Side-Chain Substitutions in a Minibinder for a Carboxysome Shell Protein

The target is a carboxysome shell protein from Bacillales. Its binding site combines an exposed strand edge with neighboring helices and loops.

Target sequence: MSSAIGVVELRSISKGYETADRMLKTSSVHVHHLKPICPGKFLIIISGDTADVQEAMDFAKVEANDFRISDFVLHGVHPEIVEGLKKRYSPQPVDAIGIMETSTVSSGIFALNNALKQSDIHVKRMNLGMAIGGKFLAVFTGSVSDVEQGMKVILSSMDEKRIVHYSVIPSPAEEIKNHFK

Starting sequence of the 63-residue binder: GPGDKIEISVRVDDEDAVNFLRDAGKYAEDQSPDPGAKYLEEADEAIAAEKPGEDATVTLPKQ

Structure prediction before any mutation:
Amino acid sequence: MSSAIGVVELRSISKGYETADRMLKTSSVHVHHLKPICPGKFLIIISGDTADVQEAMDFAKVEANDFRISDFVLHGVHPEIVEGLKKRYSPQPVDAIGIMETSTVSSGIFALNNALKQSDIHVKRMNLGMAIGGKFLAVFTGSVSDVEQGMKVILSSMDEKRIVHYSVIPSPAEEIKNHFK
Amino acid sequence: GPGDKIEISVRVDDEDAVNFLRDAGKYAEDQSPDPGAKYLEEADEAIAAEKPGEDATVTLPKQ
């Protein structure tokens, strides 16, 4: 059975909580994110088996009504995305570092998933934008060539103008390595 | 696997959402082994078929 994640963005905090309650009562899913994001939006992220996630997302469409901005279901999601949503990160020793910052969570998760599937990189951090205005931040590690490949995939996943910033640090200082340990 | 896919639904009057759908369509098209794949066009057609406040929905192959 493949794992999936569902992501819903709404333009109402109160409707967001109501929608999430319905999803949880009707489907066997795990909630990873249930929080306001700026500006005045609400983000719901769930995971589970593909069928359960699809069922929950179908209910979310109806319950969210006119307040829904977007939703997507990512089938066969890379396991490090799901673990990162739980704030559990790869134990891989820090080597070269890639840092990605996107203006929306949906684009960030999509791009990071593509990179994880197409290069030998590992997630050291995922930050879902509460304190950073609804942005998405990910830090990943691997060899210099693997991090560069992962970054190329990320840049192919969206128009470059929608990337806030990205960096590759080929040989990070020891204090930086320790920070992401 | 054959179950790997992404389904995206976006309100056509939200610029960030529409851009996400278009970006995902382009990526799927660029990754497709089928030179006739037109996922970006599919996304654009889905967006154009809807009125403000309505949703455009597409399902894209393995990402």
């Amino acid at each position: 059975m493949s794992s999936a994640i569902g992501v819903v963005e709404l333009r109402s905090i109160s409707k967001g909580y109501e929608t999430a309650d319905r999803m949880l009562k009707t489907s066997s899913v795990h909630v990873h994110h249930l929080k306001p994001i700026c500006p005045g939006k609400f983000l719901i992220i769930i995971s589970g088996d593909t069928a359960d996630v699809q069922e929950a997302m179908d209910f979310a469409k109806v319950e969210a009504n006119d307040f829904r901005i977007s939703d997507f279901v990512l089938h066969g999601v890379h396991p490090e995305i799901v673990e990162g949503l739980k704030k559990r990160y790869s134990p891989q020793p820090v080597d070269a570092i890639g840092i990605m910052e996107t203006s929306t969570v949906s684009s960030g998760i999509f791009a990071l998933n593509n990179a994880l599937k197409q290069s030998d990189i590992h997630v050291k951090r995922m930050n879902l934008g509460m304190a950073i205005g609804g942005k998405f931040l990910a830090v990943f590690t691997g060899s210099v060539s693997d991090v560069e490949q992962g970054m190329k995939v990320i840049l192919s996943s969206m128009d470059e103008k929608r990337i806030v910033h990205y960096s590759v640090i080929p040989s990070p200082a020891e204090e930086i390595k320790n920070h992401f340990k | 696997g054959p179950g790997d896919k992404i389904e995206i639904s976006v309100r056509v009057d939200d610029e960030d959402a529409v851009n996400f759908l278009r970006d995902a369509g382009k990526y799927a098209e660029d990754q497709s082994p089928d030179p006739g794949a037109k996922y970006l066009e599919e996304a654009d057609e889905a967006i154009a078929a809807e009125k403000p406040g309505e949703d455009a929905t597409v399902t894209l192959p393995k990402q």

All structures and binding outcomes here are computed predictions, and none comes from an experiment. Each mutant is made from, and compared with, the incumbent, meaning the best design so far. Substitutions are always in the binder, and target residues are marked as such.

Problem: Tyr27, in the binder's first helix, lies against target Phe110, Asn114, Val153, Ser156 and Ser157 and hydrogen-bonds to target Gln118. Assess whether Y27H damages predicted binding.

Solution: It does; predicted binding suffers greatly, with no reliable placement on the target. The smaller, more polar histidine probably fills this partly hydrophobic pocket poorly. Tyr27 stays.

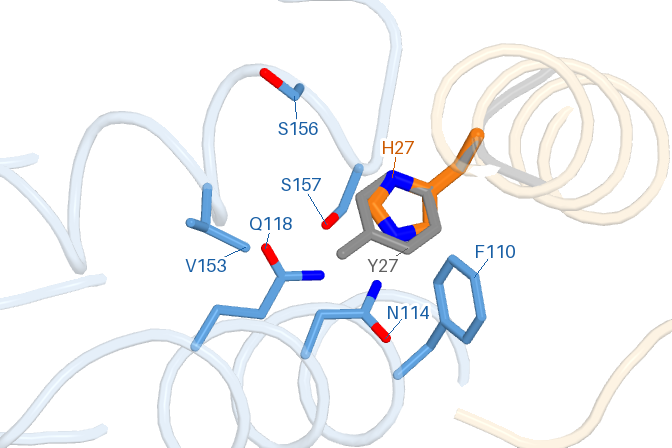
Y27H near target Phe110, Asn114 and Gln118, with the old side chain gray, the new one orange and target residues blue. The close-ups each come from a single predicted structure, whose polar contacts are dashed; the discussion ignores those that don't recur across predictions.

Problem: Y27F removes that tyrosine's hydroxyl, while D55Y replaces a second-strand aspartate salt-bridged to target Arg68. Up, down, or flat: where does predicted binding go?

Solution: Up, by a large margin, making this mutant the incumbent. Phe27 keeps the packing but loses the hydrogen bond. Tyr55 rests on target Arg68 and hydrogen-bonds to its backbone, and binder Glu7 gains a salt bridge with target Lys61. More favorable burial of either ring could be responsible, but their effects cannot be separated.

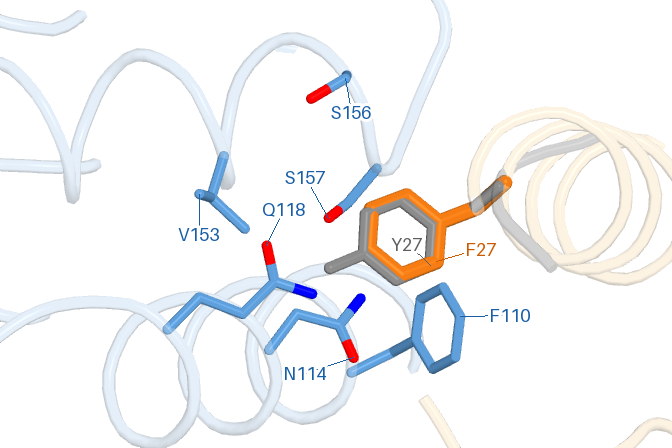
Y27F among target Phe110, Asn114, Gln118 and Val153.

Problem: Helix residue Asn19 leans on target Arg162. Sort N19G into one of three bins: predicted stronger binder, weaker binder, or no change.

Solution: Stronger binder, as modelled, and the new incumbent. Gly19 only grazes target Arg162. Binder Asp23 moves against target Asp159, while binder Asp14 and Asp16 lose contact with target Lys41 and Thr104, respectively. These changes do not explain the gain.

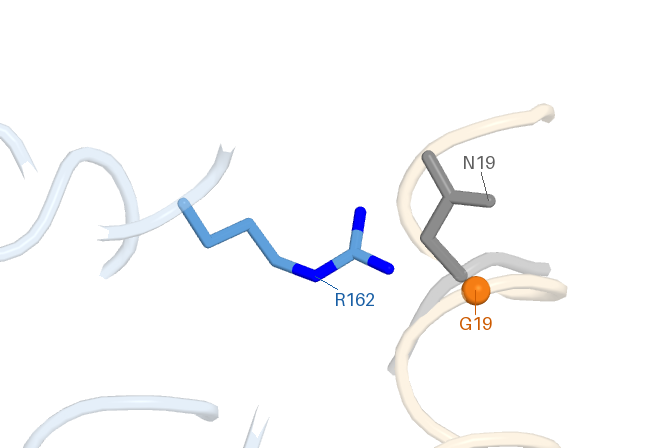
N19G beside target Arg162.

Problem: First-strand Ser9 hydrogen-bonds to target Arg68 and pairs backbones with target Asp71. Tyr55 hydrogen-bonds to the backbone of target Asn65 and Arg68. Is predicted binding enhanced by S9Y with Y55W?

Solution: No, it is predicted to be greatly diminished, and the incumbent stands. No dependable complex emerges; either larger ring might crowd the area around target Arg68.

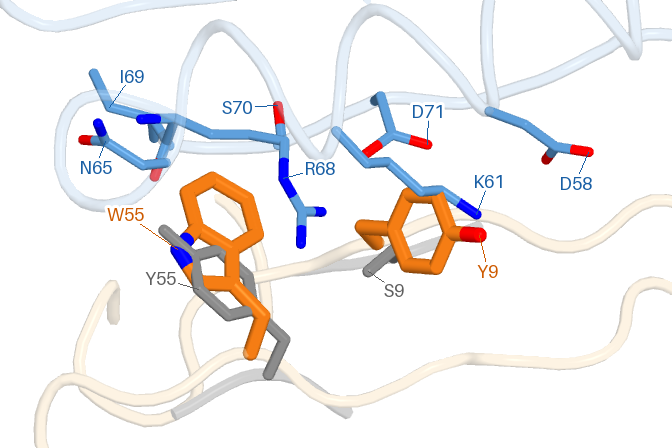
S9Y and Y55W near target Asn65, Arg68 and Asp71.

Problem: Lys62, in the binder's closing loop, just brushes target Lys117. Would ordering K62L give a better predicted binder?

Solution: Yes, a better predicted binder, which becomes the incumbent. Leu62 settles against target Phe110, probably extending the hydrophobic interface while removing a positive charge near target Lys117.

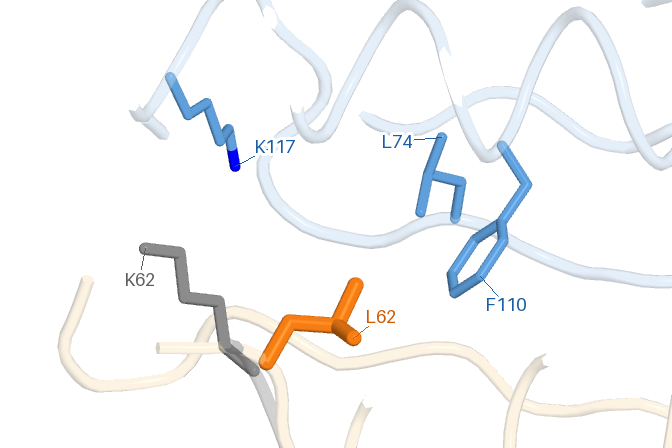
K62L with target Leu74, Phe110 and Lys117.

Problem: First-strand Ile8 sits against target Phe72. Assess whether I8H damages predicted binding.

Solution: It does; modelled binding suffers severely, so Ile8 stays. The mutant has no convincing bound position, suggesting that a polar ring cannot replace this aliphatic packing.

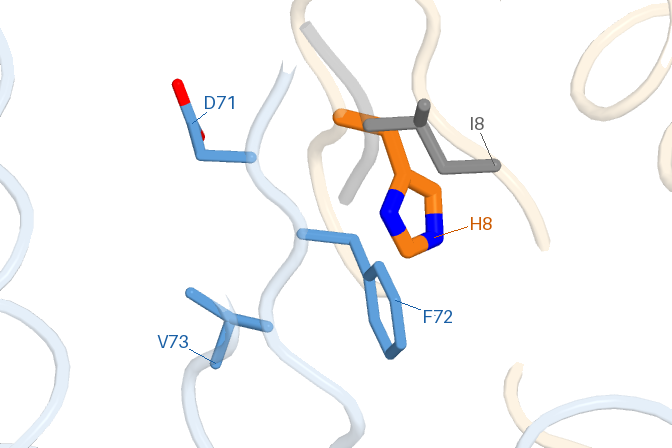
I8H beside target Asp71, Phe72 and Val73.

Problem: S9R replaces the serine bonded to target Arg68. F20W enlarges a helix residue nestled among target Phe72, Ser106, Ser107 and Phe110. Is predicted binding up, down, or flat?

Solution: Down, steeply, and neither is kept. No trustworthy complex is predicted. Repulsion from target Arg68 or an overfilled pocket could be to blame.

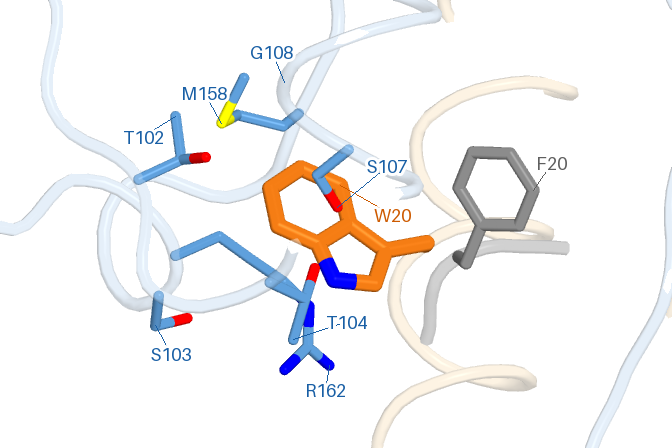
F20W near target Thr104, Ser107 and Met158.

Problem: F20H alone changes that phenylalanine, which contacts both target Phe72 and Phe110. Sort the prediction: stronger binder, weaker binder, or no change.

Solution: A much weaker predicted binder, so Phe20 stays. His20 still meets target Ser106 and Phe110 but loses target Phe72 and Ser107, and binder Gln31 loses its hydrogen bond to target Gln118. The pocket appears to prefer a nonpolar, six-membered ring.

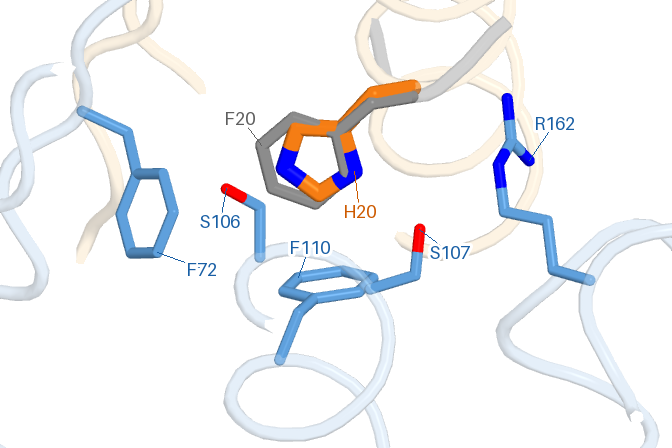
F20H among target Phe72, Ser106, Ser107 and Phe110.

Problem: Loop residue Asp4 forms a salt bridge with target Lys117. Helix residue Asp23 forms one with target Arg162, touches target Met158 and Asp159, and hydrogen-bonds to the latter's backbone. Is predicted binding enhanced by D4F with D23G?

Solution: No, diminished in the model, and the incumbent holds. Phe4 reaches target Gly76, while Gly23 hardly meets the target. Losing the salt bridges plausibly outweighs any relief of repulsion from target Asp159.

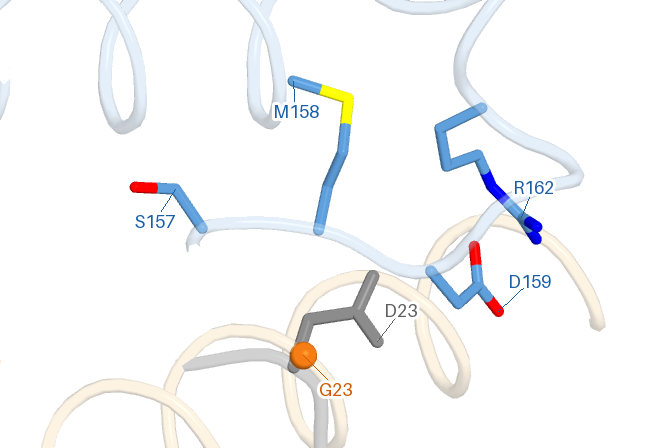
D23G near target Met158, Asp159 and Arg162.

Problem: Loop residue Asp13 has no consistent partner on the target. Would ordering D13E give a better predicted binder?

Solution: No, a roughly equivalent one, and Asp13 stays. Glu13 also finds no lasting partner, so its extra length probably matters little.

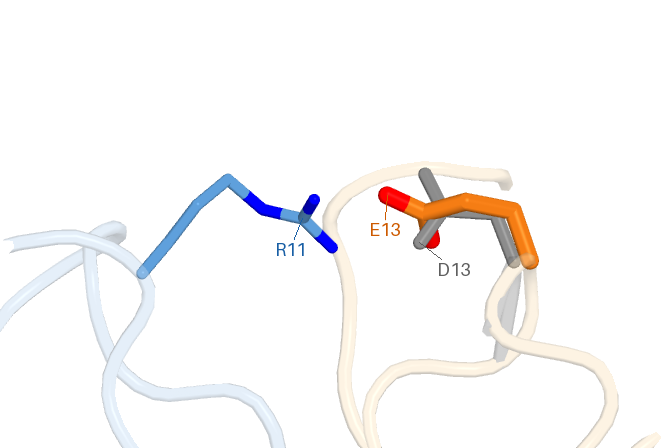
D13E with target Arg11.

Problem: S9A removes the hydroxyl bonded to target Arg68, and A24E changes a helix alanine lying against target Phe110. Assess whether the pair damages predicted binding.

Solution: It does; computed binding suffers badly, and both are dropped. The binder's placement becomes uncertain, perhaps from burying a charge against an aromatic ring, perhaps from losing the hydrogen bond.

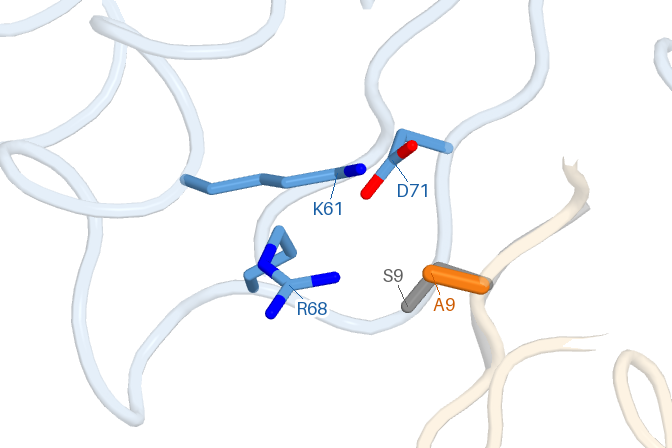
S9A near target Lys61, Arg68 and Asp71.

Problem: The binder's first-strand Arg11 hydrogen-bonds to the backbone of target Asp66, pairs with and touches target Ile69, and lies near the target's own Arg11. Binder loop residue Asp14 also touches target Ile69. Up, down, or flat: how does R11K with D14N affect predicted binding?

Solution: Flat, leaving the incumbent in place. Lys11 keeps the hydrogen bonds, shedding both the packing and the close like charge, and Asn14 still touches target Ile69. These conservative substitutions seem to preserve what matters.

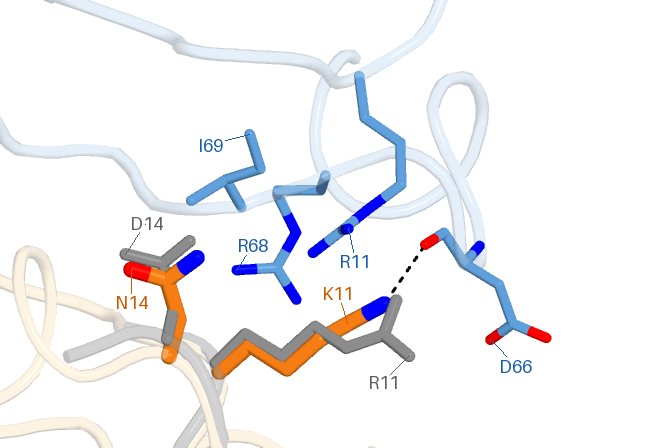
R11K and D14N with target Arg11, Asp66 and Ile69.

Problem: R11W puts an aromatic ring at the same position, beside target Asp66 and Ile69. Which bin fits the prediction: stronger binder, weaker binder, or no change?

Solution: A far weaker predicted binder, which is discarded. No reliable bound arrangement appears. Since lysine is tolerated, the position may need a flexible, positive hydrogen-bond donor.

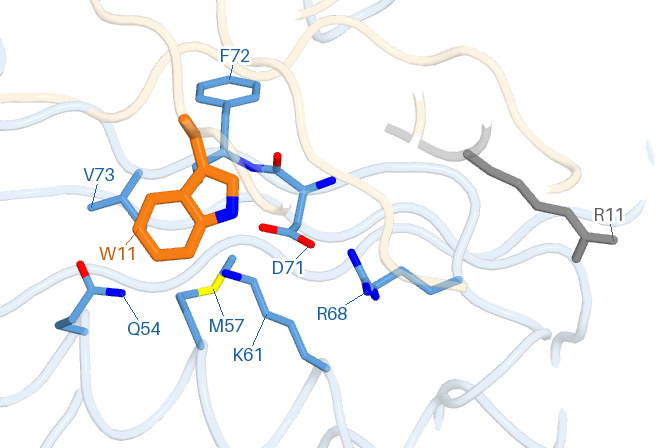
R11W with target Lys61, Arg68 and Asp71.

Problem: Asp16, early in the helix, rests on target Thr104. Is predicted binding enhanced by D16H?

Solution: No, the prediction is essentially unaltered, and Asp16 stays. His16 merely skims target Arg162, suggesting that the original contact contributes little.

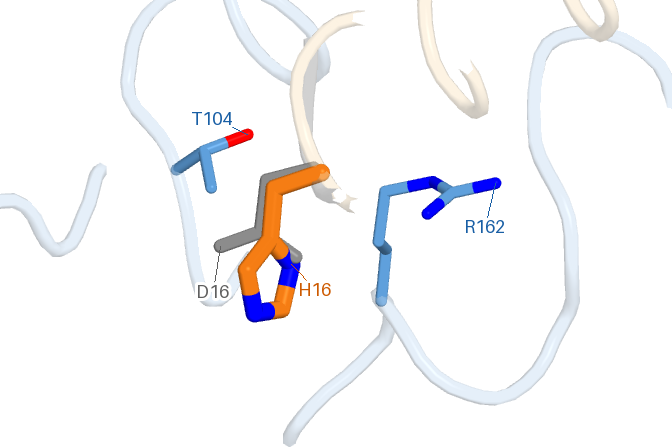
D16H near target Thr104 and Arg162.

Problem: Tyr55 lies along target Arg68 and bonds to the backbone of target Asn65 and Arg68. Would ordering Y55H give a better predicted binder?

Solution: No, a comparable one, so Tyr55 remains. His55 loses target Asn65 but lies against target Arg68, hydrogen-bonding to its backbone and side chain. Either ring apparently serves.

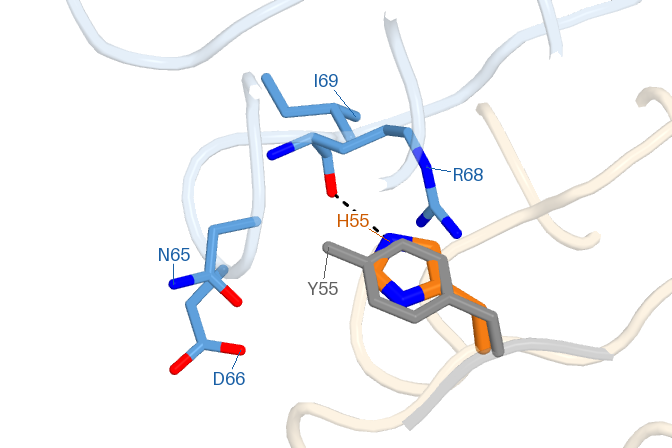
Y55H beside target Asn65 and Arg68.

Problem: S9D makes the serine bonded to target Arg68 acidic, while D23T removes the carboxylate paired with target Arg162. Assess whether they damage predicted binding.

Solution: They do; predicted binding suffers heavily, and neither is retained. No credible complex is found. A disturbed strand pairing near the acidic target Asp71, or the lost salt bridge, could be the cause.

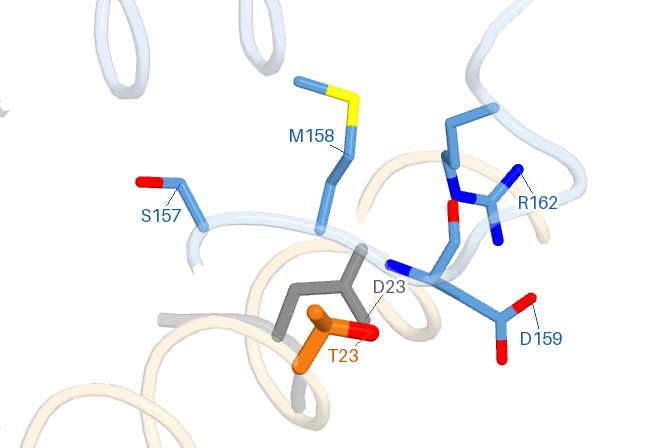
D23T near target Met158, Asp159 and Arg162.

Problem: First-strand Glu7 hydrogen-bonds to target Gln54, salt-bridges to target Lys61 and pairs backbones with target Val73. Up, down, or flat: how does E7L affect predicted binding?

Solution: Flat, and Glu7 stays. Leu7 keeps the backbone pairing and leans on target His75, while binder Asp23 loses its salt bridge to target Arg162. New packing may offset the lost polar contacts.

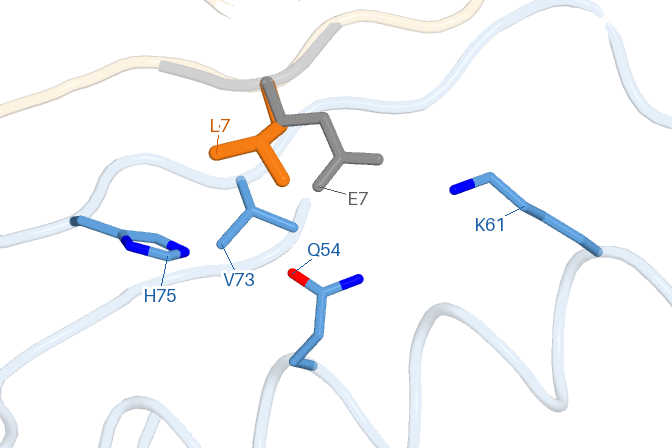
E7L with target Gln54, Lys61, Val73 and His75.

The best design overall carries N19G, Y27F, D55Y and K62L, and is predicted to bind far better than the start.

Final sequence: GPGDKIEISVRVDDEDAVGFLRDAGKFAEDQSPDPGAKYLEEADEAIAAEKPGEYATVTLPLQ

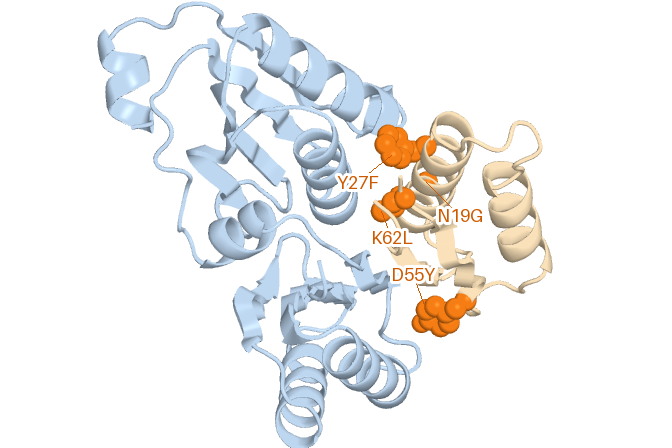
The final complex, with the target pale blue, the binder pale orange and side chains that differ from the start as orange spheres.

The predictions favor a binder whose first strand pairs, through positions 5, 7, 9 and 11, with the target edge from Ile69 to His75. They also favor nonpolar cover for target Phe72 and Phe110, supplied by binder Ile6, Ile8, Phe20, Ala24, Phe27 and Leu62. Around that core, they support glycine at 19, tyrosine or histidine at 55, and arginine or lysine at 11. Binder positions 7, 13, 14 and 16 tolerate the substitutions tried.

The predictions argue against histidine at 8, 20 or 27 and tryptophan at 11. Keeping binder Asp4, Ser9, Asp23 and Ala24 also looks prudent, although each is changed only alongside another substitution, so their individual importance remains uncertain.